# Side-chain replacements in a minibinder against a Methylobacterium DUF4926 protein

The target, a DUF4926 domain-containing protein from an unclassified Methylobacterium: MRRFLIDELDAVTLDVATQTSDGETVPAGTTGTVMAVWGQAEAFEVEFDEPFTGLARVDPSMIRAHQRHE

The starting design, a 77-residue minibinder: SKSAEEIIDEIMNIMMEYIEKSGSGIDAKEFKEEVKEMLKRMKNAPPETQKIIRAMIFRMFVEYLDPDVFEKLLERQ

Predicted starting complex, target first:
Amino acid sequence: MRRFLIDELDAVTLDVATQTSDGETVPAGTTGTVMAVWGQAEAFEVEFDEPFTGLARVDPSMIRAHQRHE
Amino acid sequence: SKSAEEIIDEIMNIMMEYIEKSGSGIDAKEFKEEVKEMLKRMKNAPPETQKIIRAMIFRMFVEYLDPDVFEKLLERQ
């Protein structure tokens, strides 16, 4: 079993800027929380908060670092 | 920008219409009631617990719906 794959509730840090689903910009270096995992970890839905900025689709290539939850 | 609760409500409303029209076999009313109960619990919870509950709600969305359909619903926002 592969336990190092990015999973729900893990924190991920962006390597590139992106936009939330409603068009708000999230700069490179921002950390968010994985809310959903699509396919075999081919894409993620990531929540950016504190304050809440929105939800964005994030691909593995966009991620600089991740921290496992717990 | 919108709050996390507002985004979840919007997605749920769109998803409920999809579920009812698609004949997916999911009891749309029961699914909606379960999500609404989780949202109620979220409102009374500390921020860290709210984040966990949101992830549980999204897990329900992914488990019961086609991921491609879910992604297309988000793009319509």

The site lay across the target's strands and neighbouring loops, combining hydrophobic side chains (Leu9, Met35, Trp38, Leu55) with acidic ones (Glu8, Asp22, Glu45, Glu47, Asp49) and the basic Arg57. All structures and binding effects described here were computed, not measured.

In the starting model, binder helix 3 set Ala55, Phe58 and Val62 against the hydrophobic residues, while its Lys51, Arg54 and Arg59 formed salt bridges with target Asp49, Glu47 and Glu8, respectively. Helix 1 leaned on target Phe52, and helix 4 reached target Trp38 and Arg57. Each trial modified the baseline, meaning the best design up to that point. Below, residues belong to the binder unless marked as the target's.

## Trial 1

Lys2→Leu/Ala4→Lys was predicted to bind much more weakly than the start. In helix 1, Lys2 had grazed target Asp22 and Phe52, and Ala4 had rested on that same ring. The variant could not be placed reliably, so its contacts offered no explanation.

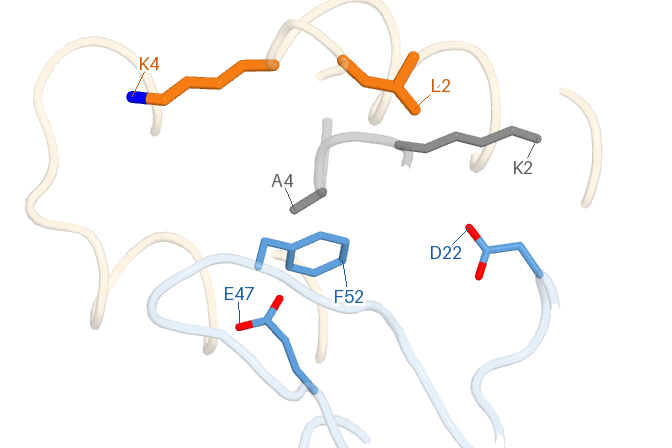
Lys2→Leu/Ala4→Lys overlaid on the baseline pose, with old side chains gray, new ones orange, and target Asp22, Glu47 and Phe52 blue. Each close-up shows one of several predicted models, with close polar atoms joined by dashes; the description keeps to bonds found in a majority of the models.

## Trial 2

With Ser22→Asn/Ile26→Glu, predicted binding weakened. Neither Ser22 in helix 1 nor Ile26 in the following loop had held a steady contact, and no dependable pose emerged. Exchanging a hydrophobic residue for a charged one may have unsettled the binder's own fold.

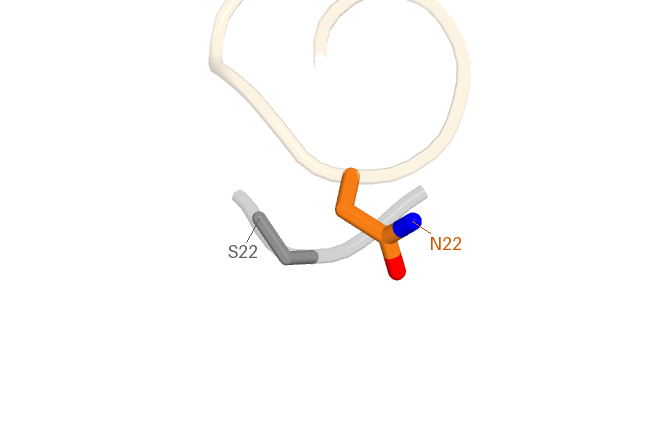
Ser22→Asn overlaid on the baseline pose, with no target residue near enough to draw.

## Trial 3

Ala4→Lys/Glu71→Gln was predicted to bind more tightly and became the baseline. Position 4 traded packing on target Phe52 for a glancing approach to target Glu47, while position 71 in helix 4 eased away from target Arg57. These lighter contacts did not explain the gain, though a more positive binder plausibly suited the acidic site. Lys4 was evidently tolerable here, casting suspicion on Leu2 in trial 1.

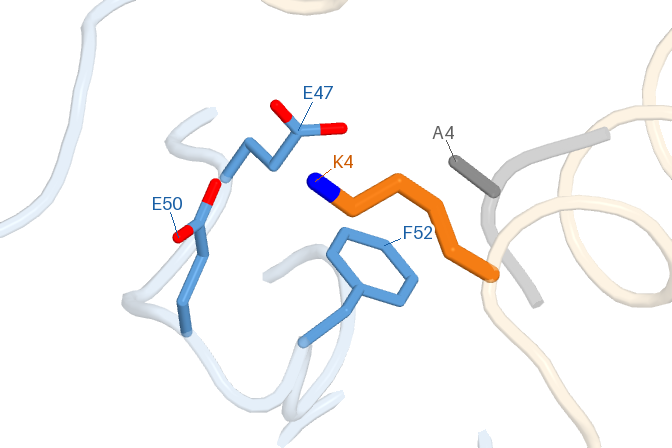
Ala4→Lys beside target Glu47, Glu50 and Phe52.

## Trial 4

The pair Phe58→Arg/Leu74→Val gave much weaker predicted binding. Phe58 had covered target Met35 and Leu55, whereas Leu74 in helix 4 had only brushed target Ser21 and Glu45. The new pose was uncertain, but putting a charge on the hydrophobic patch seemed the likelier cause.

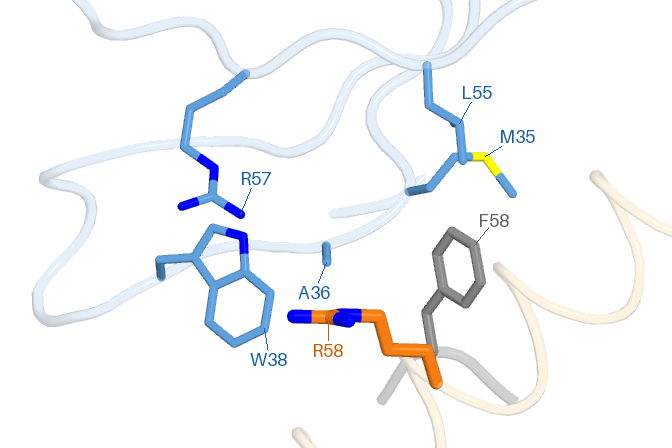
Phe58→Arg among target Met35, Ala36, Trp38, Leu55 and Arg57.

## Trial 5

A design carrying Arg54→Met/Ala55→Trp was expected to bind far more weakly. Arg54 had paired with target Glu47, and Ala55 had sat against target Leu9. Methionine cannot form that salt bridge, and tryptophan may have been too bulky, although there was no trustworthy pose to check.

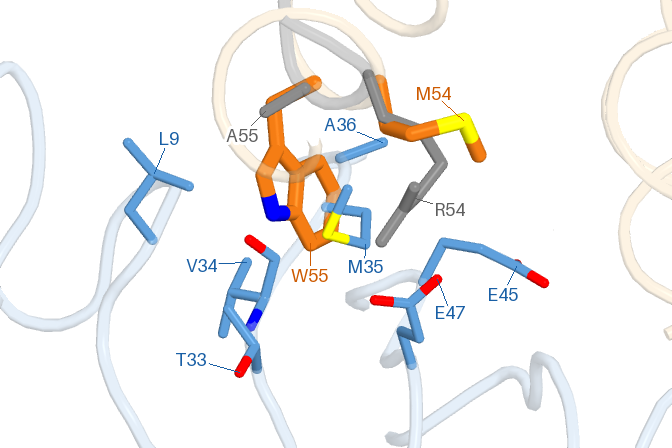
Arg54→Met/Ala55→Trp overlaid on the baseline pose, near target Leu9, Thr33, Met35 and Glu47.

## Trial 6

After Lys4→Glu/Arg59→Glu, predicted binding fell sharply. Lys4 had lain near target Glu47, and Arg59 had packed and paired with target Glu8. Both reversals would set acid against acid, which probably explains why the variant found no convincing pose.

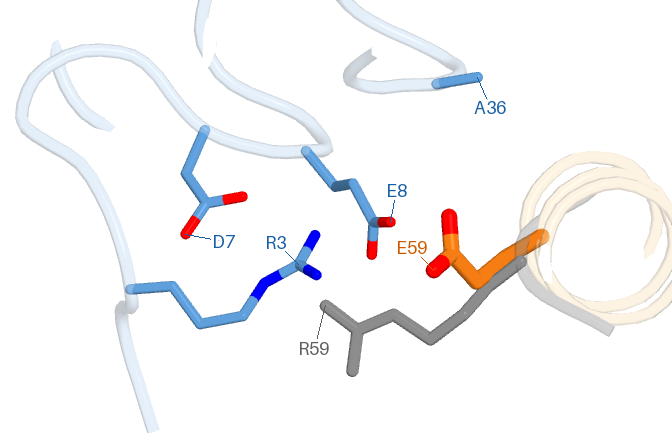
Arg59→Glu overlaid on the baseline pose, near target Arg3, Asp7, Glu8 and Ala36.

## Trial 7

Arg54→Phe/Arg59→Tyr was predicted to bind much more weakly. These replacements removed the helix 3 charges that had paired with target Glu47 and Glu8, and the binder's placement became uncertain. Aromatic bulk apparently could not substitute for the salt bridges.

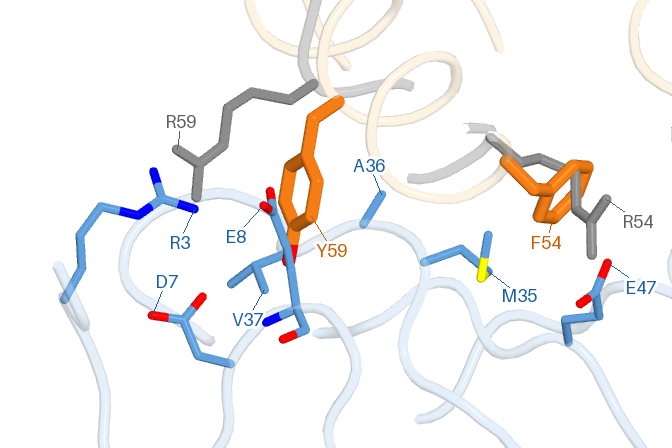
Arg54→Phe/Arg59→Tyr overlaid on the baseline pose, near target Asp7, Glu8, Met35 and Glu47.

## Trial 8

For Arg59→Tyr/Gln71→Met, the prediction was far weaker binding. No reliable pose was found, even with Arg54 intact. Because Gln71 had only skimmed target Arg57, losing the bridge from Arg59 to target Glu8 was the more plausible cause.

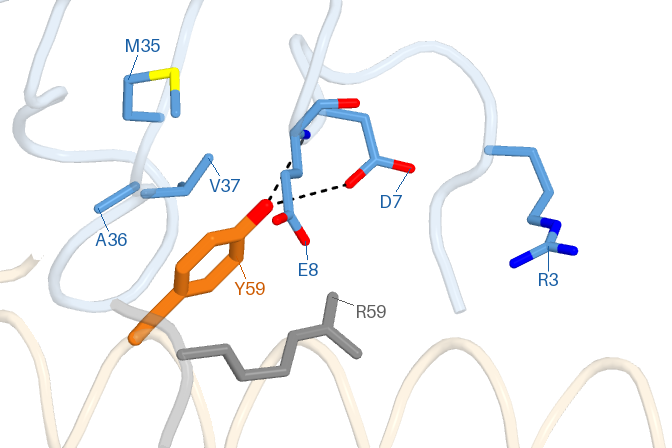
Arg59→Tyr beside target Arg3, Asp7, Glu8 and Met35.

## Trial 9

With Arg54→Tyr/Phe58→Leu, the design was predicted to bind more weakly. Tyr54 lay on target Met35 instead of pairing with target Glu47, and the smaller Leu58 kept target Met35 but lost target Leu55. Ala55 also left target Leu9. New contacts near the N-terminus, including a bridge from Lys4 to target Glu47, apparently did not compensate.

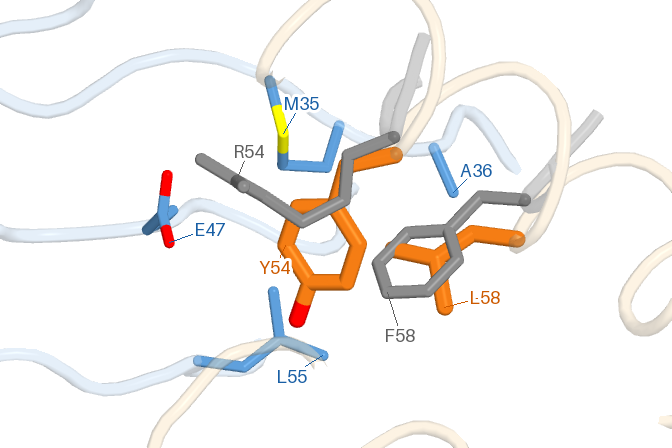
Arg54→Tyr/Phe58→Leu with target Met35, Ala36, Glu47 and Leu55.

## Trial 10

Ala55→Val/Glu75→Lys tightened predicted binding, and both replacements were carried forward. Where alanine had met only target Leu9, valine also reached target Glu8 and Met35, suggesting room for a small branched side chain. In helix 4, Lys75 gave up a faint contact with target Ser21, though its charge may have helped at a distance. Elsewhere, Lys2 paired with target Asp22 and Lys4 settled against target Glu47.

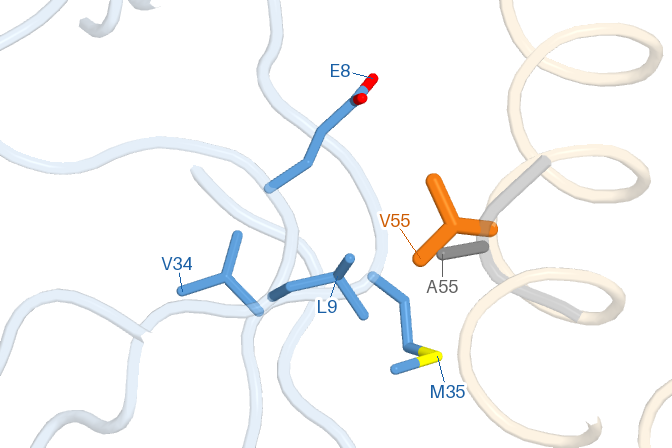
Ala55→Val among target Glu8, Leu9, Val34 and Met35.

## Trial 11

The Ser3→Arg/Phe58→Tyr variant was predicted to bind more tightly and took over as the baseline. Ser3 had scarcely reached target Thr53; arginine packed against it and bridged to target Asp22, which Lys2 relinquished. Tyr58 kept a ring on target Met35 and Leu55 but lost target Ala36, while Ile52 gained target Leu9. The arginine's reach was an attractive explanation, but neither replacement was tested alone.

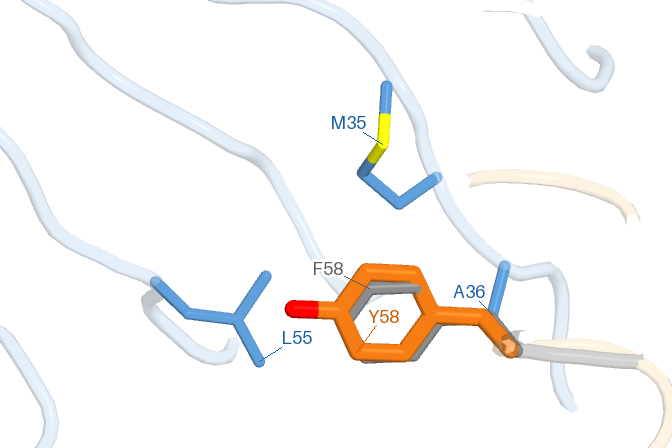
Phe58→Tyr against target Met35, Ala36 and Leu55.

## Trial 12

Met16→Thr/Arg76→Ala left predicted binding about the same and was not kept. These positions, in helices 1 and 4, made no lasting contact with the target before or after.

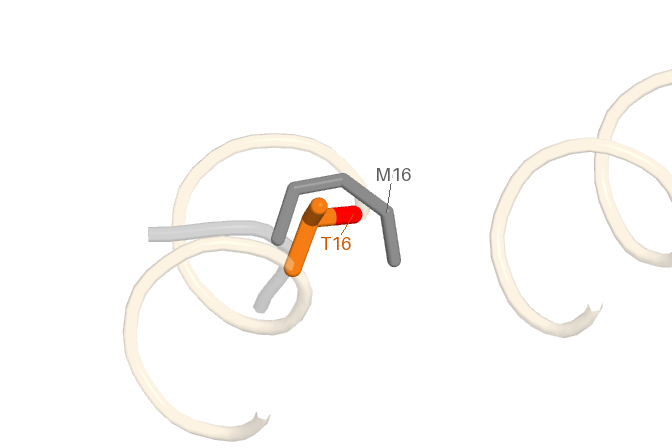
Met16→Thr, with no target residue close enough to show.

## Trial 13

With Ile11→Arg/Phe70→Met, predicted binding was essentially unchanged, so the baseline stood. In helix 1, Arg11 firmed up a marginal contact with target Leu55 and bridged to target Glu45. In helix 4, Met70 lost phenylalanine's contacts with those same two residues, keeping only target Trp38. Gains and losses may have cancelled, here and elsewhere: Asp68 paired with target Arg57, for example, while Lys51 left target Thr33.

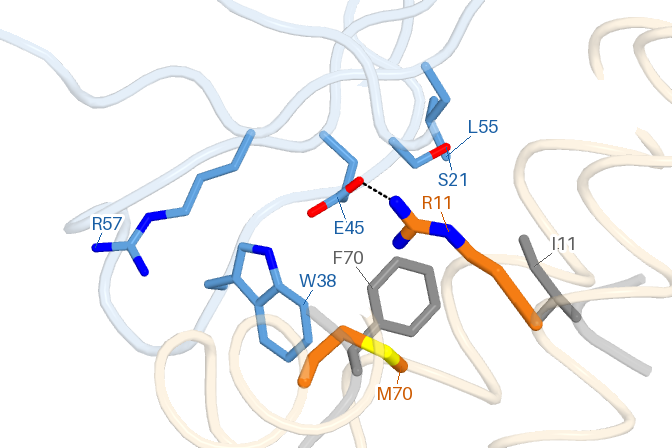
Ile11→Arg/Phe70→Met with target Ser21, Trp38, Glu45, Leu55 and Arg57.

## Trial 14

Lys51→Met/Phe70→Glu was predicted to bind much more weakly. Lys51 had lain along target Leu9 and Thr33, and Phe70 against target Trp38, Glu45 and Leu55. A carboxylate would probably suit the latter hydrophobic and acidic surroundings poorly, but the pose was unresolved and Met51 may have contributed.

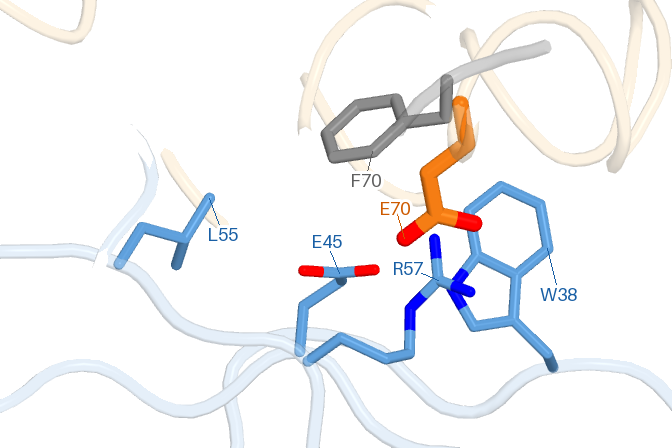
Phe70→Glu overlaid on the baseline pose, near target Trp38, Glu45, Leu55 and Arg57.

## Trial 15

The combination Arg3→Gln/Arg59→Ala weakened predicted binding. Gln3 lost the bridge to target Asp22 and only grazed target Thr53, while Ala59 no longer held target Glu8. Lys2 moved back against target Asp22, seemingly too little to offset the missing charge pairs.

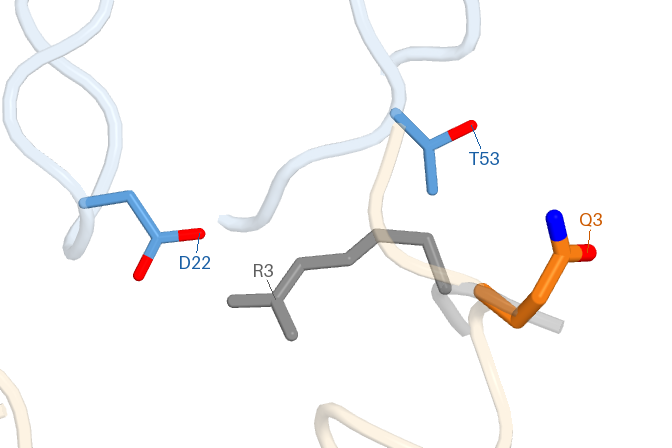
Arg3→Gln beside target Asp22 and Thr53.

## Trial 16

Asp66→Glu/Pro67→Glu was predicted to bind about as tightly as the baseline and was not adopted. Loop position 66 stayed at the fringe of target Trp38. In helix 4, Glu67 retained proline's packing on that ring and exchanged a backbone hydrogen bond to target Arg57 for packing and a salt bridge. Gln71 gained a hydrogen bond to target Glu45. Added negative charge or lost proline rigidity may have offset these contacts.

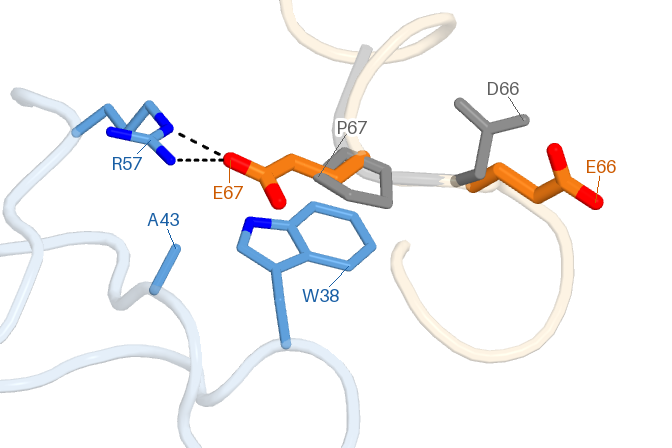
Asp66→Glu/Pro67→Glu near target Trp38, Ala43 and Arg57.

## The final design

The best design came from trial 11 and carried Ser3→Arg/Ala4→Lys/Ala55→Val/Phe58→Tyr/Glu71→Gln/Glu75→Lys. It was predicted to bind much more tightly than the start, with a confidently modelled interface.

Its sequence: SKRKEEIIDEIMNIMMEYIEKSGSGIDAKEFKEEVKEMLKRMKNAPPETQKIIRVMIYRMFVEYLDPDVFQKLLKRQ

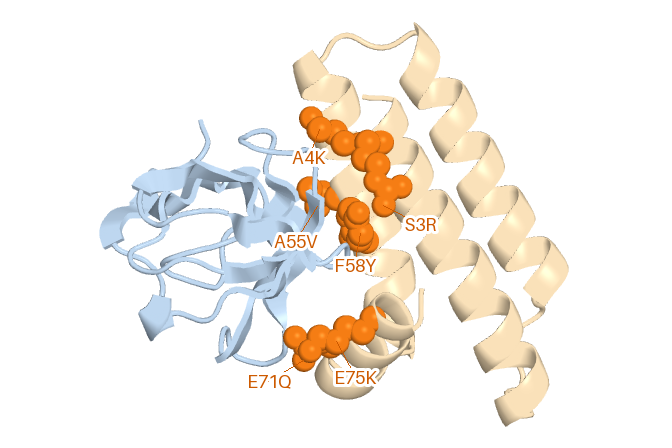
The final complex, with the target pale blue, the binder pale orange, and side chains differing from the start as orange spheres.

## What this target wants from a binder

The predictions favored a hydrophobic centre built on helices 3 and 4. That meant a compact valine at 55 against target Leu9 and Met35, an aromatic ring at 58 across target Met35 and Leu55, and Val62, Pro67 and Phe70 around target Trp38. Methionine also served at 70 when accompanied by Arg11.

Around that centre, they favored long, positive side chains facing the target's acids: Arg3 for target Asp22, Lys4 for target Glu47 and Asp49, Arg54 for target Glu47, and Arg59 for target Glu8. Every variant lacking Arg54 or Arg59 was predicted to bind more weakly.

Since replacements always came in pairs, these individual preferences remain inferences. With that caution, the predictions argued against removing those arginines, introducing acids at 4, 59 or 70, crowding position 55 with tryptophan, or exchanging the ring at 58 for a charged or smaller side chain.